# Substitutions in a nanobody against the FKBP-type domain of trigger factor

The site on this target posed a mixed chemical problem. Aliphatic and aromatic side chains lay among loops rich in glutamate, aspartate and lysine, so a binder had to cover a greasy surface while accommodating the charges and exposed backbone around it. The target was the FKBP-type prolyl isomerase domain of trigger factor from Solibacter usitatus, and the binder was a nanobody of 123 residues.

Target sequence: GDFAVVSLESLEGVSGDPVKTDEMQLEIGAKETFEAFNENLRGLSPGDEKDFEVEYPADYGSEKLAGRKVKFHAVVKGLRKKELP

Starting nanobody: DVQLVESGGGLVQPGGSLRLSCAASGRTSSLDAMGWFRQAPGKEREFIGAIAIIVGQPYYALSEYGRFTISRDNSKNTLYLQMNSLRPEDTAVYYCAAAKSFFARSAEEYDYWGQGTLVTVSS

This is the structural model for those sequences.
């Protein structure tokens, strides 16, 4: 249930412009999260970095991603609880 | 060449709930984000949240208070906004929007817009 605050960047495999975000909150273990992200980010701590590949199914609903192997670089910047201000 | 059509708006009493829908058609496979904005009278458009297609997870405005939930039915190209515990200050035109950039949050980053659906929260 907690959120990982990560930066994410595609290194290879994305059609078009690379994916880049300096900060996103990703709920670890959420059922709607694509499982490859859960598997690769589970257990990381702030300051950890990881390169990993995600294989998207051929019928994935994004033409940039469907049927592709995409290599990502992720940096965990922090962990946050899912709470209201 | 992406068309977005909102539905589900209307009049609702304070404390009530409402679910908005957004049907997407056209070249939807080009999209990287689908989300919701709202615009109250006299205010700027406010980002509510979106589904990030690359991870299949919603992300929300930092000011979001957990009363709203975004979901998507991939088989129908339909985006939903579930709004609970509605208050009069939630009265606004709600817009569905879609972007060809990942993790878009500002209105300027969104490429396609629906016509809007009015939500009025009043006793």
């Amino acid at each position: 249930g907690d959120f990982a605050v990560v930066s994410l960047e595609s290194l290879e495999g994305v059609s078009g412009d690379p994916v880049k975000t300096d900060e996103m909150q990703l709920e670890i273990g959420a059922k709607e999260t694509f499982e490859a992200f859960n598997e690769n980010l589970r257990g990381l701590s702030p300051g950890d970095e990881k390169d990993f590949e995600v294989e998207y199914p051929a019928d994935y609903g994004s033409e940039k991603l469907a049927g592709r192997k995409v290599k990502f670089h992720a940096v965990v910047k922090g962990l946050r609880k899912k709470e209201l201000p | 060449d992406v068309q977005l059509v909102e539905s589900g708006g209307g009049l609702v009493q304070p404390g009530g709930s409402l679910r908005l829908s957004c049907a997407a058609s056209g070249r939807t496979s080009s999209l990287d984000a689908m989300g919701w904005f709202r615009q109250a009278p006299g205010k700027e458009r406010e980002f509510i949240g979106a589904i990030a297609i690359i991870v299949g997870q919603p992300y929300y405005a930092l000011s979001e208070y957990g009363r709203f939930t975004i979901s998507r039915d991939n088989s129908k190209n339909t985006l939903y906004l579930q709004m609970n515990s509605l208050r009069p200050e939630d009265t606004a035109v709600y817009y569905c929007a879609a972007a060809k950039s990942f993790f878009a949050r500002s209105a300027e980053e969104y490429d396609y817009w629906g016509q809007g659906t009015l939500v009025t929260v009043s006793s």

All structures and effects came from comparing computed models of the interface, and none was measured. Residues were numbered sequentially along each chain, without an antibody numbering scheme.

In the starting model, binder residues I54 and V55 in CDR2 and F102 and F103 in CDR3 supplied most of the nonpolar contact, while D32 in CDR1 formed a salt bridge with target K64. Each mutant was made from the best design so far, called the working design, and compared with it.

## I to F at position 54 and S to T at position 101

Introducing I to F at position 54 and S to T at position 101 raised the binder's predicted affinity. Binder I54 had rested against target V19, L65 and F72. The phenyl ring gave up L65 but also reached L8 and F37, and the residue's backbone added a hydrogen bond to target Y60 alongside the one to Y56.

Position 101 made no lasting target contact as either residue. Fuller occupation of the hydrophobic pocket was thus the likelier explanation, although the substitutions were not separated. Both entered the working design.

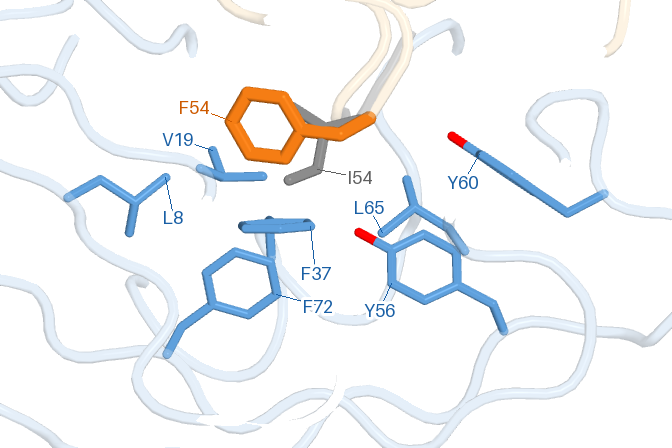
I to F at position 54 among target L8, V19, F37, Y56, Y60, L65 and F72, with the old side chain gray, the new one orange and target residues blue. In every panel, a dashed line is a polar contact in that particular model; some don't hold up in repeat predictions, and the text doesn't count them.

## S to H at position 30 and P to L at position 58

For predicted binding, S to H at position 30 with P to L at position 58 was detrimental. Binder S30 had grazed target E63, whereas H30 found no steady partner. Binder L58 replaced proline's faint contact with target M24 and Q25 by packing and a backbone hydrogen bond at E27.

The binder shifted, gaining framework contacts with target F3 and Q25, but its F54 lost target L8 and F37 and its S29 lost a hydrogen bond to target E63. The peripheral gains apparently failed to cover those losses, and the pair was dropped.

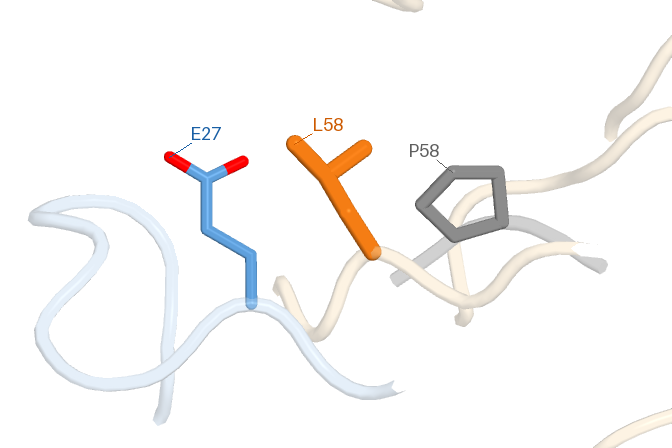
P to L at position 58, beside target E27.

## S to A at position 29

The modelled interaction was essentially unaffected by S to A at position 29. Binder S29 had bonded to target E63 backbone to backbone, which needed no hydroxyl. Alanine preserved that bond and added some packing against E63, without evident benefit. Serine stayed.

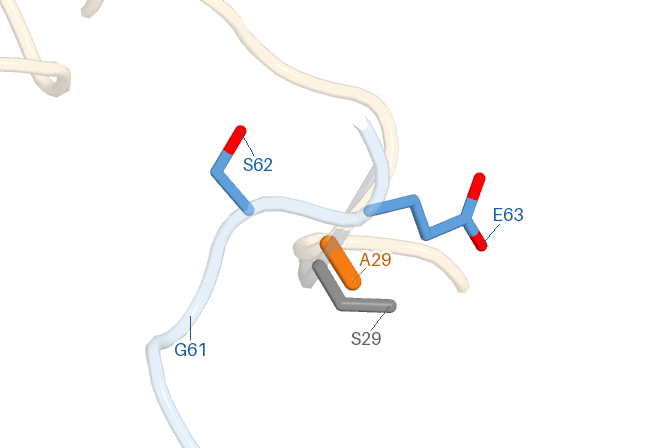
S to A at position 29, with target G61, S62 and E63.

## Q to V at position 57

The binder bearing Q to V at position 57 was predicted to stick far worse than the working design. Binder Q57 had lain along target L26, E27 and T33, hydrogen bonding to T33 and the E27 backbone. The mutant could not be placed reliably, so its contacts were unknown. Valine branches close to the main chain and may have crowded the target or strained the turn of CDR2.

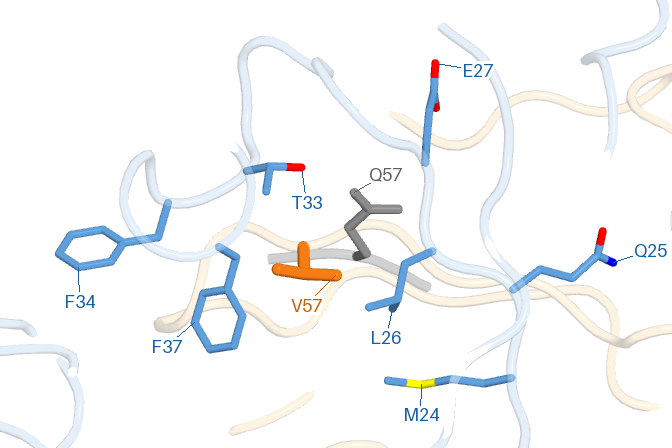
Q to V at position 57, near target M24, Q25, L26, E27, T33, F34 and F37.

## L to F at position 31

L to F at position 31 amounted to no real change in computed binding. Binder L31 had only brushed target S62, and the ring did little more against G61 and S62. Extra hydrophobic surface presumably had nowhere to bury itself there, and leucine was retained.

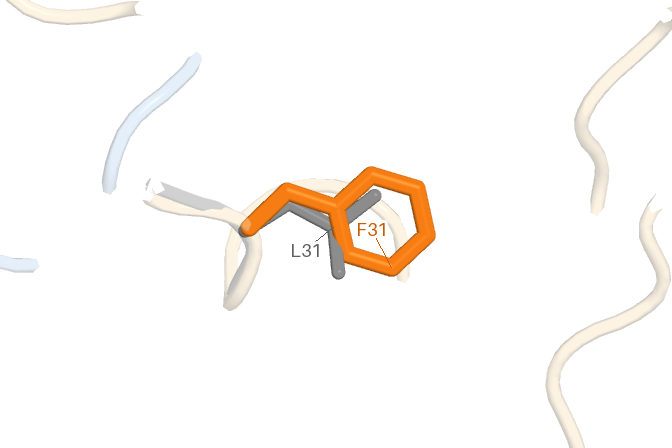
L to F at position 31, with no target residue near enough to be drawn.

## F to E at position 103

F to E at position 103 yielded a binder expected to grip the target far less firmly. Binder F103 had covered target V19, K20, T21 and M24, and with glutamate no dependable complex emerged. The probable cost was twofold: a broad nonpolar face was removed, and a carboxylate would have had to shed water to take its place.

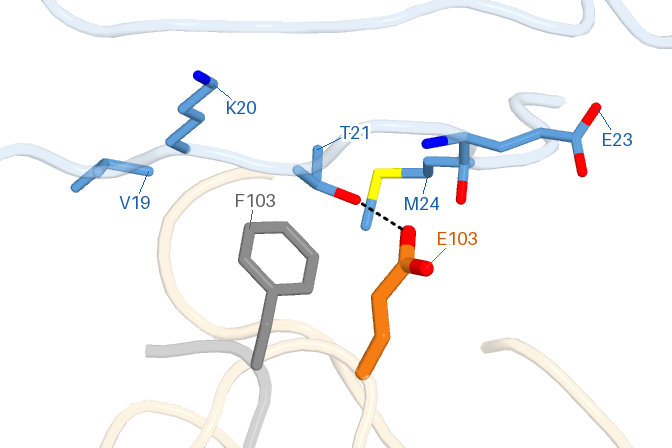
F to E at position 103, with target V19, K20, T21, E23 and M24.

## T to D at position 101

Introducing T to D at position 101 sharply lowered predicted affinity. Binder T101 had no persistent target contact, and the mutant had no trustworthy placement, so contacts did not explain the result. Since serine and threonine had both been accommodated, the new charge may have disturbed the shape of CDR3.

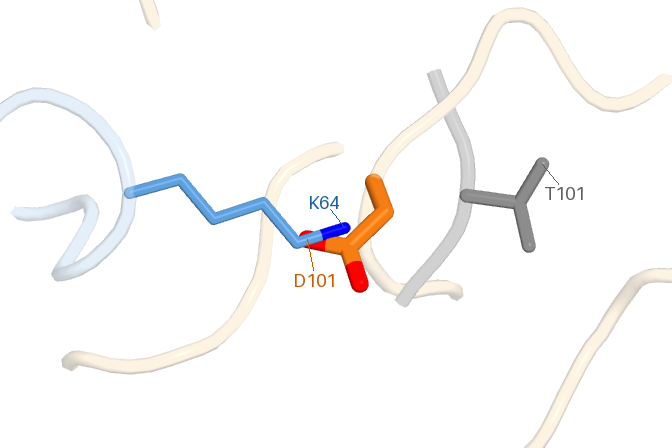
T to D at position 101 near target K64, with the mutant laid onto the earlier design's pose.

## F to D at position 103

For modelled binding, F to D at position 103 was severely detrimental. The ring that had spanned target V19, K20, T21 and M24 was again gone, and the binding geometry again became uncertain. Two acids of different length had now failed here, which suggested that the trouble lay in exchanging a hydrophobe for a negative charge.

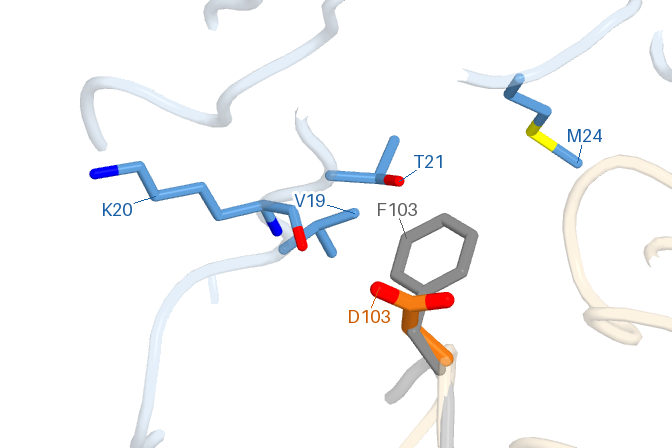
F to D at position 103 near target V19, K20, T21 and M24, with the mutant superimposed on the earlier design's pose.

## V to L at position 55 and F to I at position 102

The predicted interaction suffered greatly with V to L at position 55 and F to I at position 102. Binder V55 had touched target M24, L26 and F37 and shared a backbone hydrogen bond with F34. Binder F102 had leaned on target V14, V19 and K64.

Both replacements were hydrophobic, yet no credible bound arrangement resulted, so shape seemed to matter too. This mutant alone could not assign the loss to either substitution, and it was discarded.

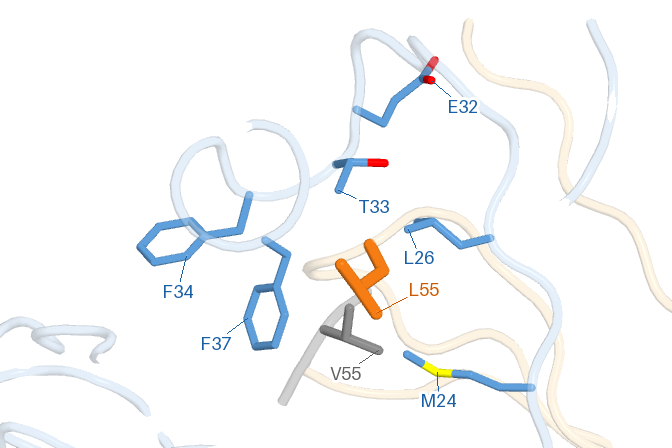
V to L at position 55, among target M24, L26, E32, T33, F34 and F37.

## F to V at position 54 and F to E at position 103

The binder bearing F to V at position 54 and F to E at position 103 was computed to stick far worse than the working design. Its position on the target was unresolved. Valine was probably too short to span target L8, V19, F37 and F72 as binder F54 had done. However, E103 had already caused a large loss alone, so the cost of valine could not be read from this result.

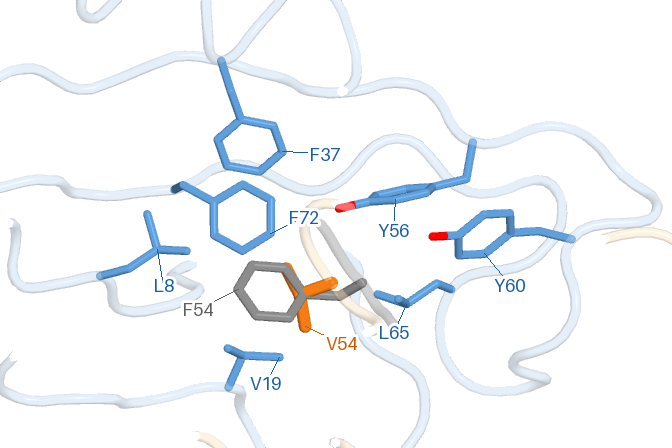
F to V at position 54, with target L8, V19, F37, Y56, Y60, L65 and F72.

## P to M at position 58

P to M at position 58 was a large regression in predicted binding. Binder P58 had only skimmed target M24 and Q25, too little contact to explain why the mutant lacked a convincing fit. Proline restricts the backbone and may have held the end of CDR2 in shape, a reading consistent with the earlier loss in the pair containing L58.

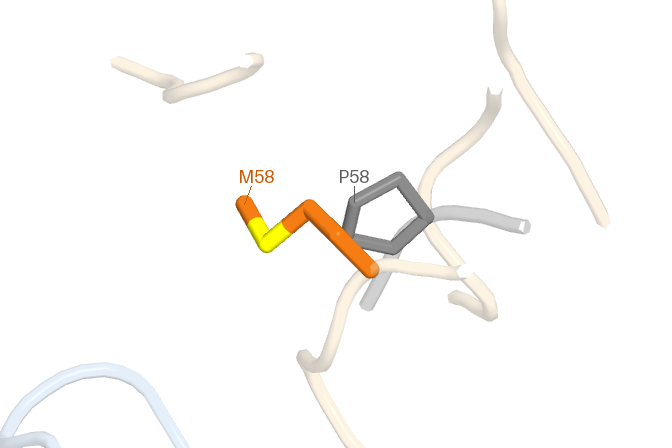
P to M at position 58, with no target residue within drawing distance.

## Q to G at position 57

Q to G at position 57 yielded a binder predicted to grip the target far more firmly. Glycine surrendered glutamine's packing and hydrogen bonds, leaving only glancing contact with target E32 and T33. The binder settled differently: its I53 now packed against target Y60, and its S29 gained packing and another hydrogen bond at target E63. Binder F54 lost its bond to target Y60, and binder F103 lost target V19.

Removing the side chain, or freeing the backbone, plausibly let the neighboring residues seat better. It also suggested that valine had failed for reasons beyond the loss of glutamine's hydrogen bonds. G57 joined the working design.

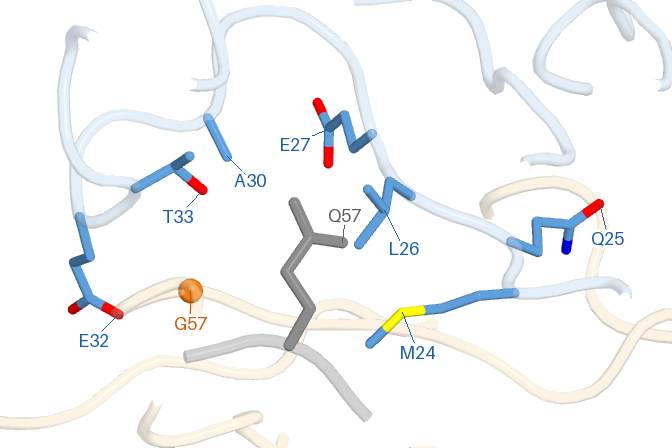
Q to G at position 57, near target M24, Q25, L26, E27, A30, E32 and T33.

## F to K at position 54 and G to N at position 57

Introducing F to K at position 54 and G to N at position 57 greatly lowered predicted affinity. Binder F54 had by then been enclosed by target L8, V19, T21, M24, F37 and F72, an unpromising place for a charged amine. Asparagine also restored a side chain where removing one had helped. Either change could have accounted for the absence of a well-defined complex.

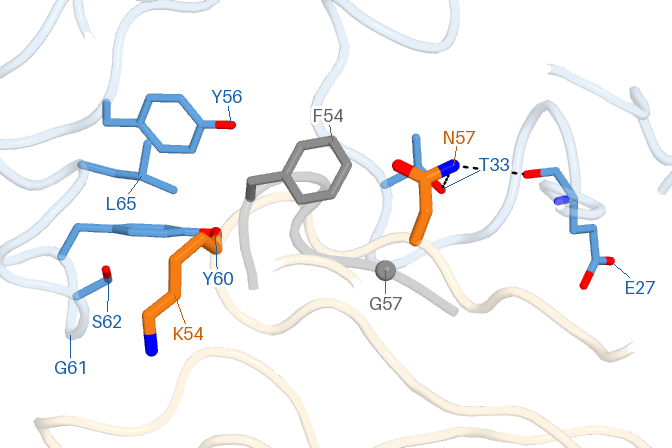
F to K at position 54 and G to N at position 57, with target E27, T33, Y56, Y60, G61, S62 and L65.

## F to M at position 54 and K to Q at position 100

For computed binding, F to M at position 54 with K to Q at position 100 was detrimental. Binder M54 touched target V19, L65 and F72, as the original isoleucine had, and lost L8, T21, M24 and F37. Binder F103 picked up target L8 and V19 but left D22, while binder F102 lost target V14.

Position 100 kept its backbone hydrogen bond to target K64. Poorer filling of the pocket was therefore the more visible cause, though removal of the lysine's charge could have contributed.

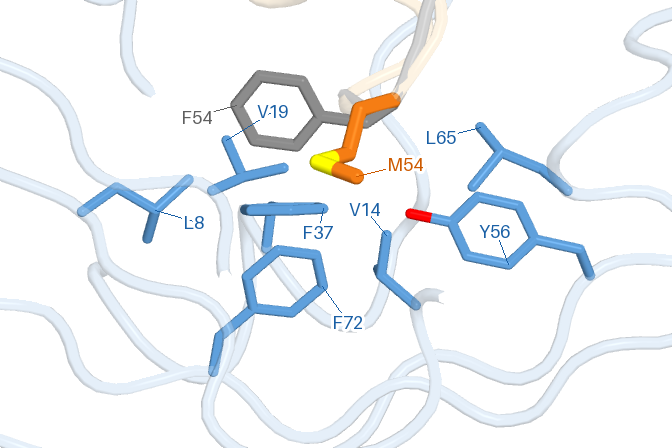
F to M at position 54, among target L8, V14, V19, F37, Y56, L65 and F72.

## G to H at position 57

The modelled interaction suffered with G to H at position 57. Histidine made more contact than glycine, lying against target M24 and L26 and bonding to the E27 backbone. But the binder moved, separating its I53 from target Y60 and its F54 from target T21 and M24. As with glutamine, local contacts seemed to come at the expense of the loop's overall seating. Glycine stayed.

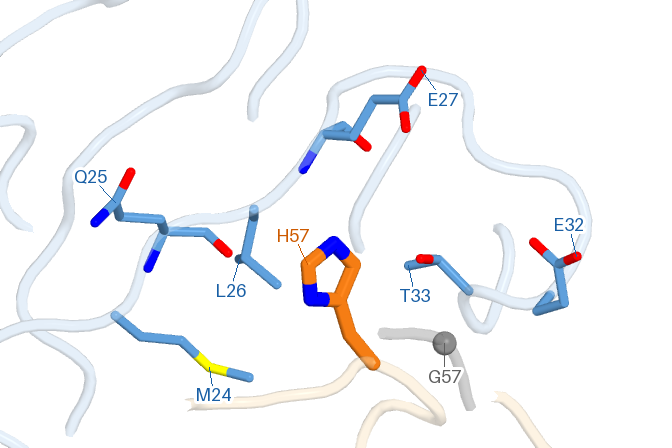
G to H at position 57, with target M24, Q25, L26, E27, E32 and T33.

## V to L at position 55

The binder bearing V to L at position 55 was predicted to stick better than the working design. Leucine kept valine's partners, target L26, T33 and F37, and the backbone bond with F34. Elsewhere, binder F102 gained target P18. The longer side chain may have filled the same space more snugly, and it was carried forward.

This cast suspicion on I102 in the earlier pair containing L55. That mutant had still carried Q57, however, so the comparison was not clean.

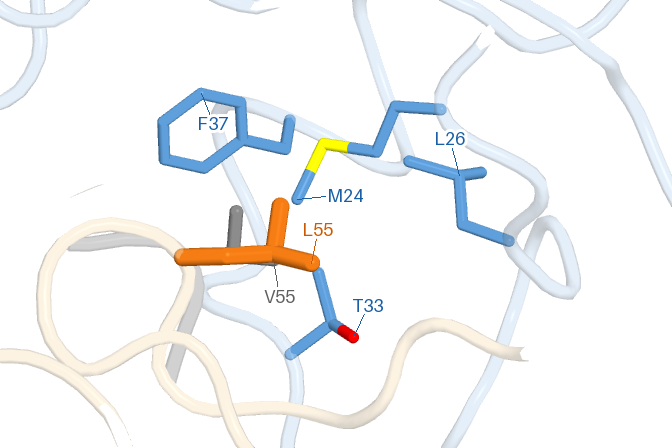
V to L at position 55, beside target M24, L26, T33 and F37.

## S to R at position 29 and F to W at position 54

S to R at position 29 with F to W at position 54 brought no appreciable change in predicted binding. Binder W54 met the same pocket residues as phenylalanine. Binder R29 kept the backbone bond to target E63, lost serine's additional bond there, and reached target G61 and the Y60 backbone. Binder F102 lost target L65.

The pocket appeared to accept a larger aromatic ring, although opposing effects could have cancelled. Neither substitution was kept.

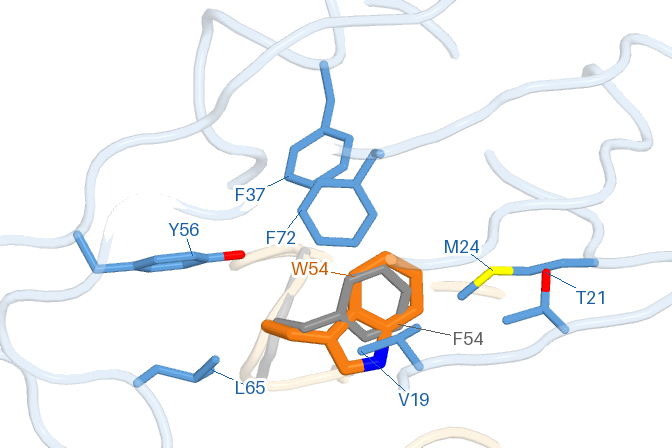
F to W at position 54, among target V19, T21, M24, F37, Y56, L65 and F72.

## F to W at position 102

F to W at position 102 yielded a binder expected to grip about as firmly as the working design. Tryptophan retained target V14, V19, K64 and L65 and exchanged contact with P18 for a hydrogen bond to the D17 backbone. Binder R105 lost its bond to the backbone of target E23. Gains and losses seemed to balance, and phenylalanine remained.

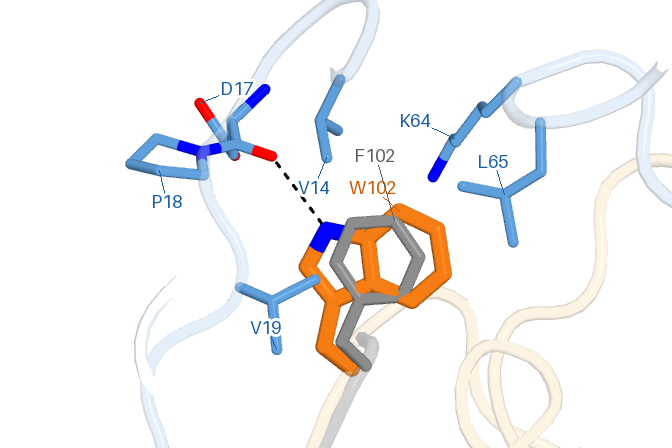
F to W at position 102, with target V14, D17, P18, V19, K64 and L65.

## The resulting design

The best design combined I to F at position 54, V to L at position 55, Q to G at position 57 and S to T at position 101. Its predicted binding was far better than that of the starting nanobody, and its interface was modelled with confidence.

Final sequence: DVQLVESGGGLVQPGGSLRLSCAASGRTSSLDAMGWFRQAPGKEREFIGAIAIFLGGPYYALSEYGRFTISRDNSKNTLYLQMNSLRPEDTAVYYCAAAKTFFARSAEEYDYWGQGTLVTVSS

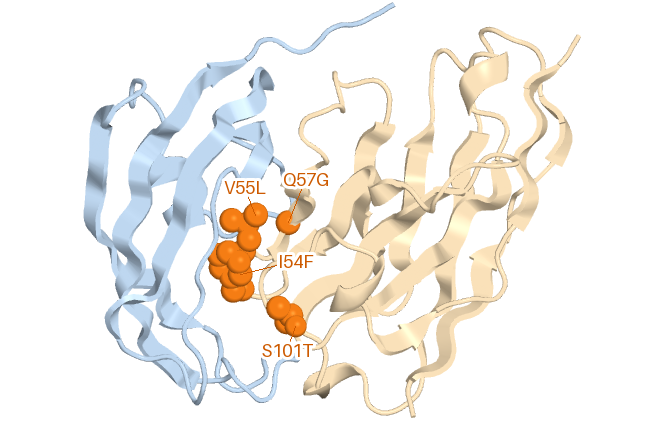
The whole final complex, with the target pale blue, the binder pale orange and side chains that differ from the start as orange spheres.

## What the predictions favored

The predictions favored a hydrophobic center built from CDR2 and CDR3. Binder position 54 did best with an aromatic ring in the pocket around target L8, V19, F37 and F72, and position 55 with leucine against target L26, T33 and F37. Position 102 accepted phenylalanine or tryptophan over target V14, V19 and K64, while position 103 favored phenylalanine over either acid beside target T21 and M24. Glycine at 57 and proline at 58 were preferred despite making little contact, probably for the loop shape they allowed.

Polar contacts surrounded this center, including binder S29 with target E63 and salt bridges from binder D32 to target K64 and binder R105 to target D22. The framework also met target Q25 and E83. Those bridges and framework positions were never varied, and substitutions at 29 and 31 offered no predicted gain.

The models disfavored acids at binder positions 101 and 103, and every mutant with a nonaromatic replacement for F54 or F102, though each of the latter carried a second substitution. They also disfavored new peripheral contacts that came with poorer seating of the ring at position 54.